# Substitutions in a minibinder against a phycobilisome protein

The target is a phycobilisome protein from Cyanophyceae.

Target sequence: MQAELNELLVQAENRYLQTEELLGFKSYAETLAQRLKIYEFLRDREVVIFQPIADQIQTQFPQEKQERLEQILQQWILIFRHSAMAMLLNDSKYLQERVIDWLLGLVQAHNSQAIDTQVYQLLNTRLNELLSPKALIFLQPFLEQVKTHLLEPGTQKSTR

Starting binder sequence: NEEYTEEELKKFLGHVLYQANKYKDWLKNDLTNKEIKEQMKIVKLAIYFLKKHPDEDDEEYIKLLEKLYKALKQILKERKKQ

Folding the sequences together gives this model.
Amino acid sequence: MQAELNELLVQAENRYLQTEELLGFKSYAETLAQRLKIYEFLRDREVVIFQPIADQIQTQFPQEKQERLEQILQQWILIFRHSAMAMLLNDSKYLQERVIDWLLGLVQAHNSQAIDTQVYQLLNTRLNELLSPKALIFLQPFLEQVKTHLLEPGTQKSTR
Amino acid sequence: NEEYTEEELKKFLGHVLYQANKYKDWLKNDLTNKEIKEQMKIVKLAIYFLKKHPDEDDEEYIKLLEKLYKALKQILKERKKQ
Repeated sequence: MQAELNELLVQAENRYLQTEELLGFKSYAETLAQRLKIYEFLRDREVVIFQPIADQIQTQFPQEKQERLEQILQQWILIFRHSAMAMLLNDSKYLQERVIDWLLGLVQAHNSQAIDTQVYQLLNTRLNELLSPKALIFLQPFLEQVKTHLLEPGTQKSTR
Repeated sequence: NEEYTEEELKKFLGHVLYQANKYKDWLKNDLTNKEIKEQMKIVKLAIYFLKKHPDEDDEEYIKLLEKLYKALKQILKERKKQ
């Protein structure tokens, strides 16, 4: 998405853009402001989002060391922050290259799939409680990208 | 089977956020200077496009985009001081 817009801007210096390309750029410009509002809301409400998640993983996994739960939750906070930035940029490649590819090895090394699955489910529950359906439409593709690449079997081992 | 106190629960998340906030300074720089400059160019063109093709609903969008442009510019300015 972002790389496509940059290419379009470079091409606009050398040619007339087609109607379809102009409509795509106009749509991006109009939605960017909406994405910024959502991004700022998510950033400013991080404690409200994560406090119930933190509370619940501590009670649901009482056998786990506190330090391990802290590390896992820290990773999910970083996943969340980058998902919000990817949503702001409307750029799935940003999320894939900066976060998902980096974390695949760490998730496998920690053997934390059960806890990760629970944190993801709790995060989705919190976001559904706090965001309007319209706001969720902007964020949902990036949350789905996280689920597909980090939580589903077979994708955690791809290093091609 | 003992429940956690409210203070213990807040302390747990506070430690997690303290550590994640070290990454937030790193995440504040999660875009390179090149990427920030490219984003500033796109935001400036979006503002120009919306102003050139006025629609009554676009004024709020323009204000938010100007806010984004200023935030990106401030990140570059802060990086030069280091």

All structures and effects on binding described here are computed predictions, not laboratory measurements.

## V16S

Each variant is compared with the reference, the best design so far, which at first is the starting binder. V16S puts a small polar side chain in place of a branched hydrophobic one in binder helix 2. The starting binder cannot be placed reliably on the target, so V16 has no assignable partners.

In the V16S variant, predicted recognition of the target is about equal to that of the reference. The placement remains uncertain, leaving no contacts to interpret, and V16 stays.

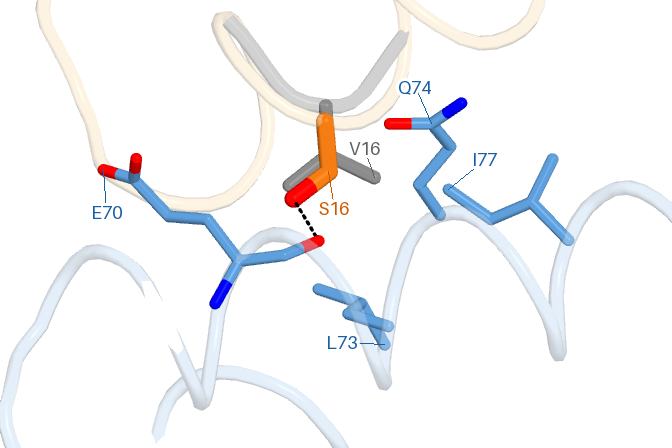
V16S is shown with target E70, L73, Q74 and I77, with the old side chain in gray, the new one in orange and target residues in blue. Here and below, any dashes link polar atoms that lie close in one sampled model; the description keeps to bonds found in a majority of the models.

## E35D

This substitution shortens an acidic side chain in binder helix 4 by one carbon and preserves its charge. The partners of E35 are likewise undefined.

After E35D, the binder is expected to hold on to the target about as tightly as the reference does. It still has no dependable position, so the tie says little about which length would suit a formed interface. E35 is kept.

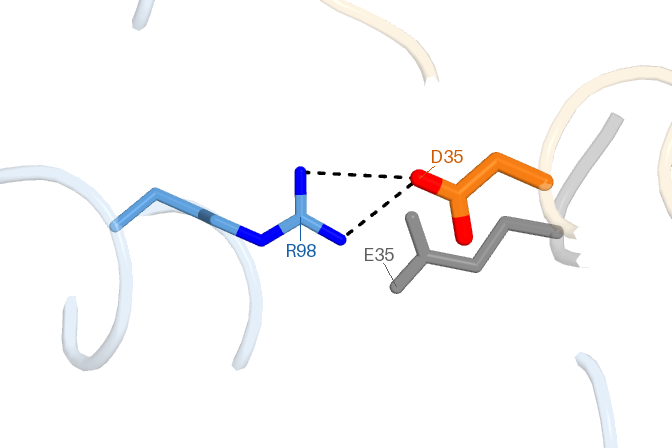
E35D is shown with target R98.

## Y23L and L65T

Y23L trades an aromatic side chain for an aliphatic one in a binder loop, while L65T makes a helix 5 residue smaller and more polar. Neither original residue has contacts that can be trusted.

Applied to the reference, the pair is predicted to be roughly binding-neutral. The arrangement of the complex is still unresolved, and neither substitution is carried forward.

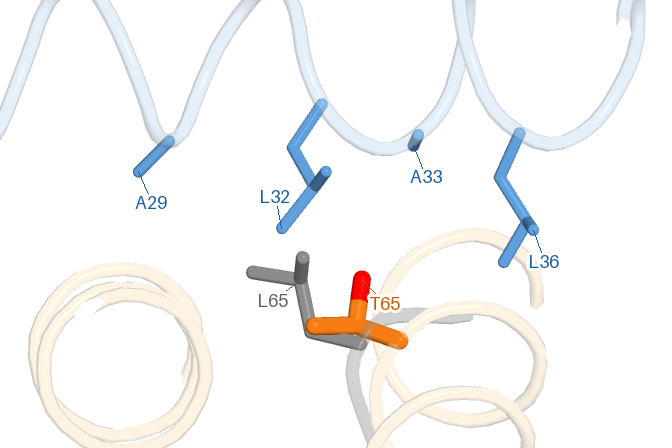
L65T is shown with target A29, L32, A33 and L36.

## F12T, V16F, A46L and F49Y

These substitutions remove a ring from a binder loop (F12T), add one to helix 2 (V16F), and give helix 4 more bulk (A46L) and a hydroxyl (F49Y). What the original residues touch is unknown.

This variant is predicted to bind the target less avidly than the reference. Neither design docks convincingly, so contacts cannot explain the decline. The starting binder remains the reference.

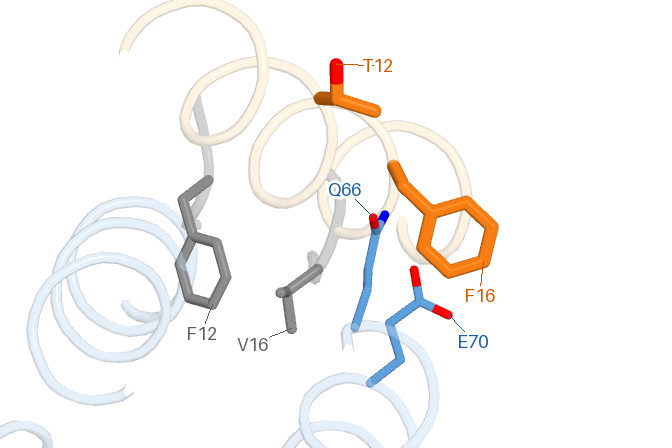
F12T and V16F are shown with target Q66 and E70, with the old binder superimposed on the new pose.

## H15Y, N21S, D30L and H53Y

Tyrosines replace binder H15 in helix 2 and H53 in a loop. N21S shortens a polar side chain in helix 2, and D30L exchanges a negative charge for a hydrophobic group in helix 3. The old residues have no established partners.

In this variant, predicted recognition of the target is greatly improved over the reference, and the binder now takes a defined position. Binder L30 lies against target R81, H82 and M85 and makes a backbone hydrogen bond to target R98. Binder Y53 rests on target L22 and K26, binder Y15 meets target E70, and binder S21 just grazes target R81.

Leucine plausibly suits methionine and the carbon stem of arginine better than aspartate, whose charge is costly to remove from water. Tyrosine can similarly cover a leucine and a lysine stem. No substitution is tested alone, however, so the credit belongs to the set. All four enter the new reference.

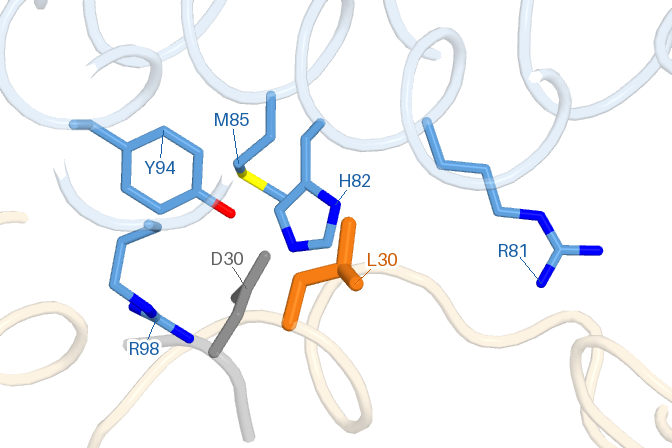
D30L is shown with target R81, H82, M85, Y94 and R98.

## D58Q

Binder D58, in helix 5, forms a salt bridge with target K26 while sitting near the like charge of target E30. Glutamine removes both the attraction and the possible repulsion.

After D58Q, the binder is predicted to hold the target far more loosely than the reference does. The new glutamine finds no consistent partner. Because this is a single substitution, it suggests that the salt bridge is worth much more than any relief from the neighboring negative charge. D58 stays.

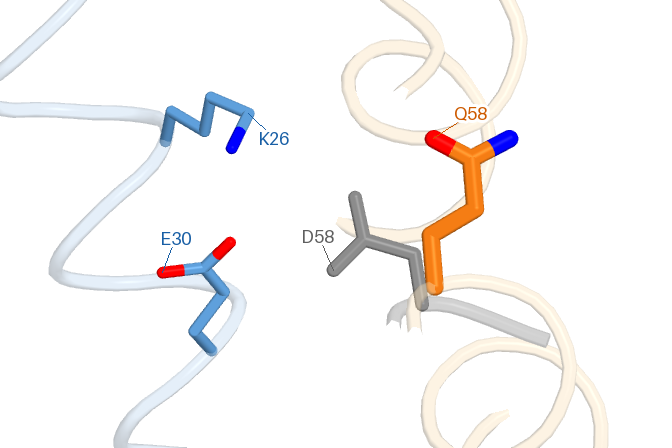
D58Q is shown with target K26 and E30.

## S21W, K24Y, E35Y and L65M

Large aromatic residues replace binder S21, which brushes target R81; loop residue K24, which brushes target R43; and E35, which leans on target Y94 and forms a salt bridge with target R98. Methionine replaces binder L65, which contacts target L32 and A33.

Applied to the reference, this set strongly disfavors modelled binding, and the binder loses its defined placement. Tyrosine cannot preserve the salt bridge, and the added rings may crowd the interface, but these possible causes cannot be separated. The set is dropped.

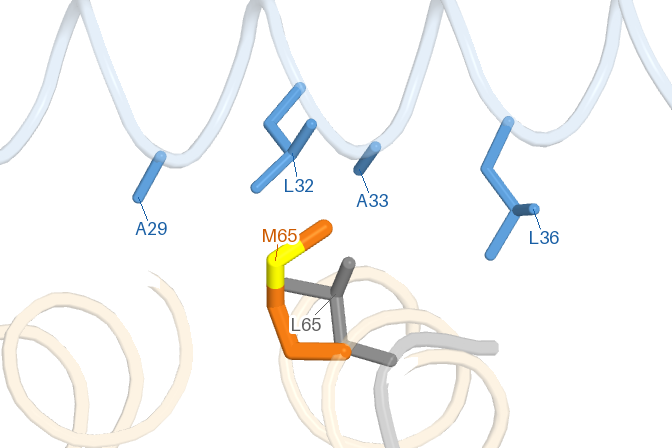
L65M is shown with target A29, L32, A33 and L36.

## L17F and L68I

Binder L17, in helix 2, nestles against target E46, V47 and I77, and binder L68, in helix 5, touches target L36. Both replacements are hydrophobic: phenylalanine is larger and flatter, and isoleucine branches closer to the backbone.

The binder with L17F and L68I is expected to bind far less avidly than the reference. No reliable complex emerges. Shape seems to matter as well as hydrophobicity at one or both sites, although the pair does not reveal which. Both leucines remain.

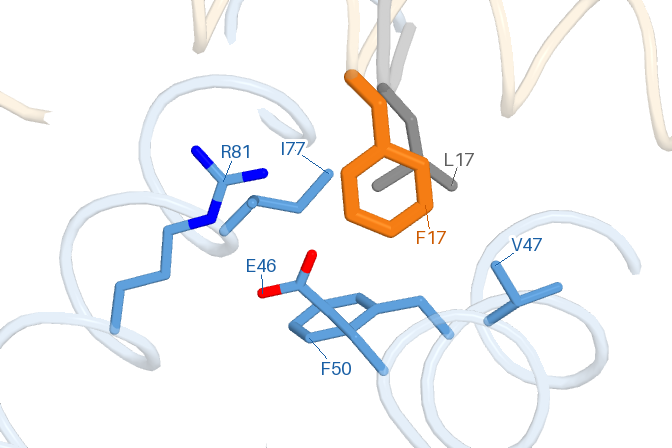
Binder L17F is shown with target E46, V47, F50, I77 and R81.

## K24W

Binder K24 makes only glancing contact with target R43. This substitution replaces its flexible, charged chain with a bulky indole ring.

In the K24W variant, computed recognition of the target is poorer than in the reference. Binder W24 reaches target L78 and makes a backbone hydrogen bond to target R81. Hydrogen bonds also appear from binder S21 to target R81 and from binder W26 to target E46, but binder L27 loses contact with target Y39.

Accommodating the ring may pull this region out of a better fit, so new contacts alone are no evidence of improvement. K24 is retained.

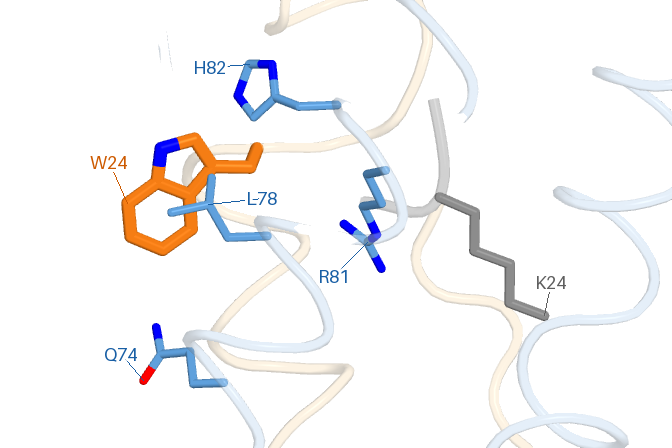
K24W is shown with target Q74, L78, R81 and H82, with the old binder superimposed on the new pose.

## F49D

Binder F49, in helix 4, lies against target L22 and F25. Aspartate puts a short, negatively charged group in place of its ring.

After F49D, the binder's predicted hold on the target is far looser than that of the reference, and its position becomes uncertain. A likely reason is that aspartate gives up hydrophobic contact and brings a charge to a nonpolar patch. The reference is unchanged.

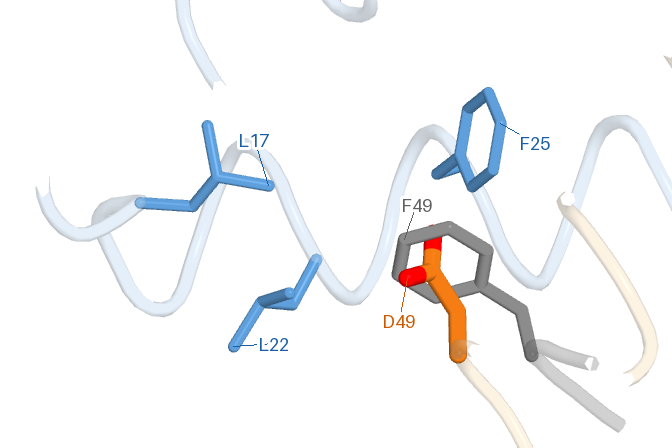
F49D is shown with target L17, L22 and F25, with the variant superimposed on the earlier design's pose.

## Y23N

Binder Y23, in a loop, only skims target R81. Asparagine is smaller and more polar.

Applied to the reference, Y23N is predicted to favor binding. Binder N23 makes a backbone hydrogen bond to target R81, and farther away binder L13 gains contact with target I57, E70 and L73.

A backbone bond does not require an asparagine side chain, so the benefit may be indirect. Asparagine readily adopts turn conformations and could let helix 2 settle more closely. The earlier Y23L offers little comparison, since it comes with another substitution in a binder of uncertain placement. Y23N joins the reference.

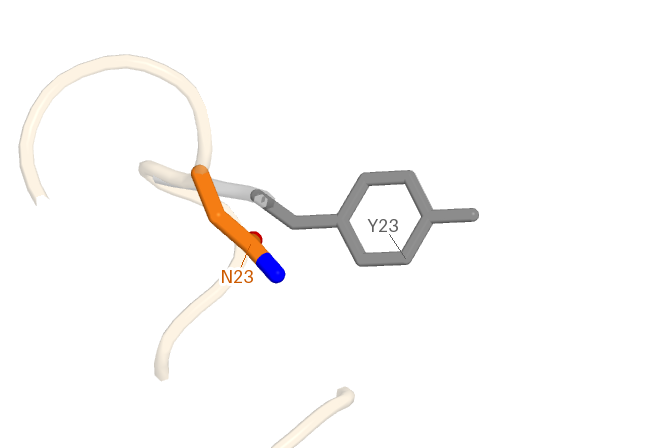
Y23N is shown with no target residue near enough to be drawn.

## A20E and S21V

In binder helix 2, A20 touches target I77 and makes a backbone hydrogen bond to target R81, while S21 lightly contacts target E46, V47 and R81. The substitutions enlarge both residues, adding a charge at the first and a hydrophobic branch at the second.

The binder with A20E and S21V is predicted to bind less avidly than the reference. Binder E20 keeps the backbone bond and adds a salt bridge to target R81, but leaves target I77. Binder V21 sits against target E46 and V47. Elsewhere, binder L13, L17 and I42 lose contact with target I57, Q51 and Y28, respectively.

The extra bulk may disturb the seating of the helix enough to outweigh the local gains. Neither substitution is kept.

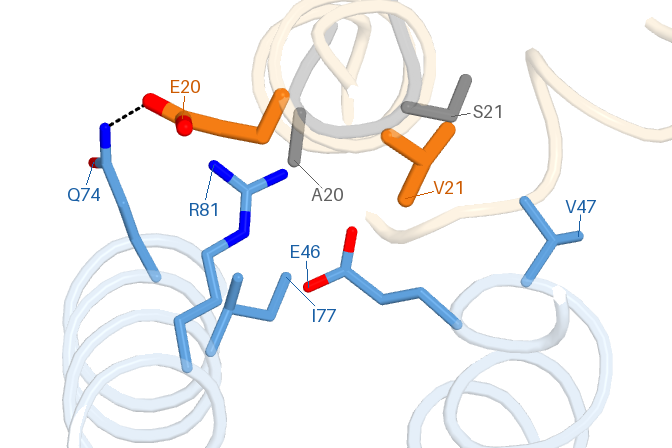
A20E and S21V are shown with target E46, V47, Q74, I77 and R81.

## Y61H

Binder Y61, in helix 5, covers target E30, A33 and Q34 and forms a hydrogen bond to that glutamine. Histidine offers a smaller polar ring.

In the Y61H variant, modelled recognition of the target roughly matches that of the reference. Binder H61 retains only target A33, while binder Q39 gains a hydrogen bond to target Q2 and binder F49 regains contact with target L22. These gains may offset the losses, or the tyrosine's additional contacts may contribute little. The reference keeps Y61.

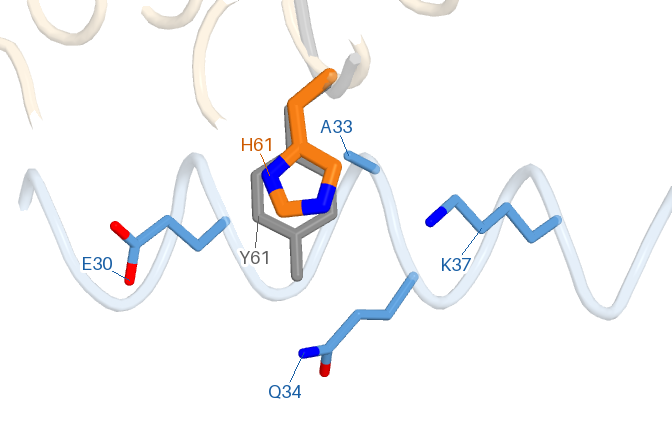
Y61H is shown with target E30, A33, Q34 and K37.

## L17E, L31Q, V43E and E60F

Charged or polar residues replace three hydrophobic ones. Binder L17 now contacts target V47, F50, Q51 and I77; binder L31, in a loop, meets target M85 and Y94; and binder V43, in helix 4, grazes target L32. Conversely, phenylalanine replaces binder E60, which forms a salt bridge from helix 5 to target K37.

After these substitutions, the binder is expected to hold on far more loosely than the reference does, and it can no longer be placed with confidence. Putting glutamate against a largely nonpolar surface is a plausible cause, as is losing the salt bridge, but no single change can be blamed. All four are discarded.

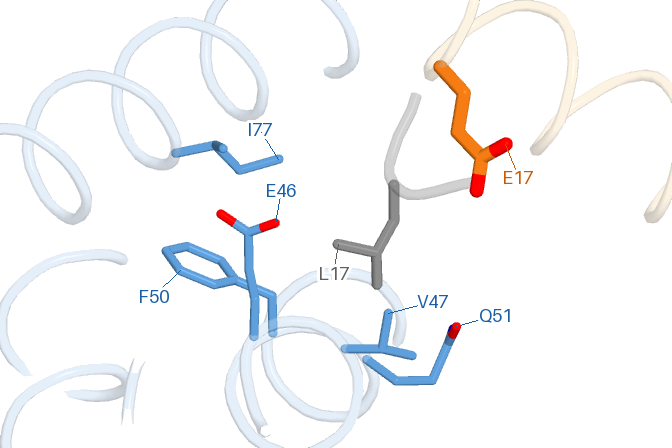
Binder L17E is shown with target E46, V47, F50, Q51 and I77, with the variant superimposed on the earlier design's pose.

## L13Q and L27F

Binder L13, in helix 2, sits among target A54, I57, Q58, L69, E70 and L73. Binder L27, in helix 3, touches target Y39 and M85. The first leucine becomes polar and the second aromatic.

Applied to the reference, the pair is predicted to disfavor binding strongly, and the binder shifts on the target. Binder Q13 leaves the pocket, touching and hydrogen bonding to target D55 and making a backbone hydrogen bond to target Q51. Binder F27 keeps target Y39 but loses M85. Binder F12 moves onto target A54, I57 and L69, while binder V16 loses target E70 and Q74 and binder L17 loses target F50.

The pocket appears to prefer a hydrophobic occupant, recruiting the neighboring phenylalanine at the cost of displacing helix 2. L27F may also contribute, and both leucines stay.

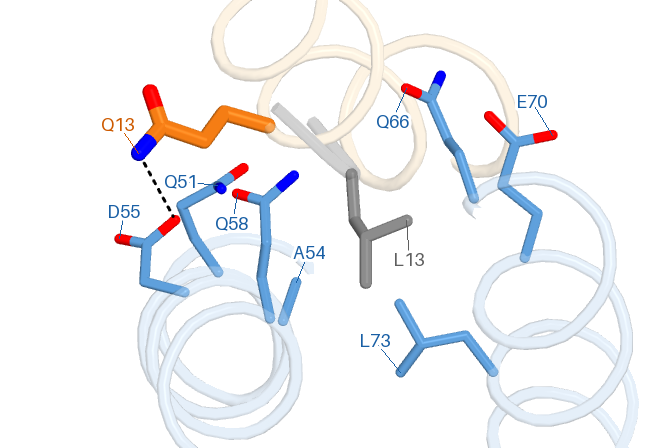
L13Q is shown with target Q51, A54, D55, Q58, Q66, E70 and L73.

## F12E and F49V

In the reference, binder F12 rests against target Q58, and binder F49 against target L9 and F25. The loop residue becomes acidic, while the helix 4 residue becomes smaller but stays hydrophobic.

The binder with F12E and F49V is predicted to bind the target more avidly than the reference. Binder E12 only brushes target Q58 and Q66, and binder V49 fits against target L22, F25 and K26. Along helix 4, binder K41 gains a salt bridge with target E13, and binder I42 and L45 gain contact with target L9 and F25, respectively. Binder I42 loses target Q2 and Y28, and binder N23 loses its backbone bond to target R81.

Valine may let helix 4 sit closer while preserving the nonpolar character that aspartate removes, and glutamate may suit a loop at the polar rim. Their separate contributions are unknown, and both are carried forward.

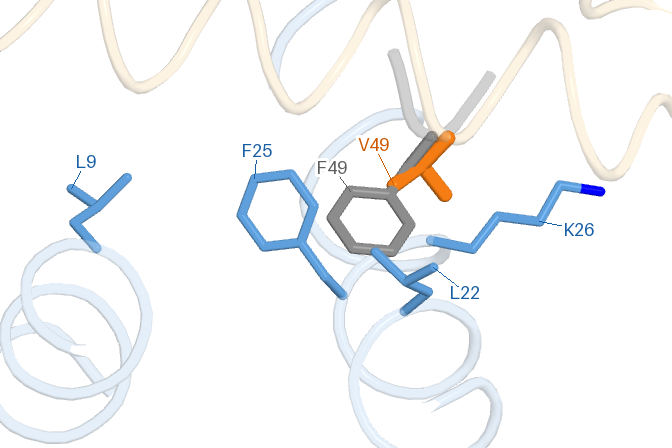
F49V is shown with target L9, L22, F25 and K26.

## The final design

The best design overall carries F12E, H15Y, N21S, Y23N, D30L, F49V and H53Y. It is predicted to bind far better than the starting binder, with a confidently modelled interface.

Final sequence: NEEYTEEELKKELGYVLYQASKNKDWLKNLLTNKEIKEQMKIVKLAIYVLKKYPDEDDEEYIKLLEKLYKALKQILKERKKQ

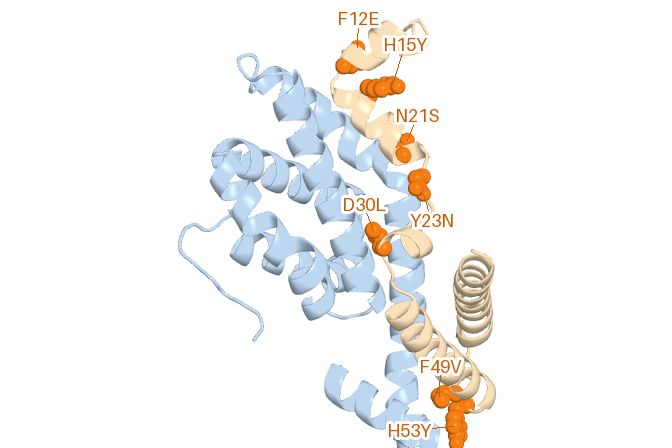
The whole final complex is shown with the target in pale blue, the binder in pale orange and the side chains that differ from the start as orange spheres.

## What this target wants from a binder

The predictions favor hydrophobic side chains of moderate size across several patches. Binder L13 fills the pocket around target I57, L69 and L73, and binder L17 covers target V47, F50 and I77. Binder L27, L30 and L31 gather around target M85, while binder L65 and L68 meet target L32, A33 and L36. Binder L45, V49 and the larger Y53 share the surface around target L22, F25 and K26. Most of these preferences rest on modelled contacts and grouped substitutions.

Among polar residues, single substitutions support aspartate at binder position 58, opposite target K26, and asparagine over tyrosine in the binder loop at position 23. Binder E35, K41 and E60 also pair with target R98, E13 and K37, respectively, although the value of each bridge is not isolated.

The predictions disfavor aspartate at binder position 49, glutamine at 58 and tryptophan at 24. Less directly, they argue against polar replacements for binder L13 and L17, and against extra bulk at binder positions 17, 20 and 21. Overall, they favor side chains that let the whole binder stay seated over those that gain a local contact and disturb the fit elsewhere.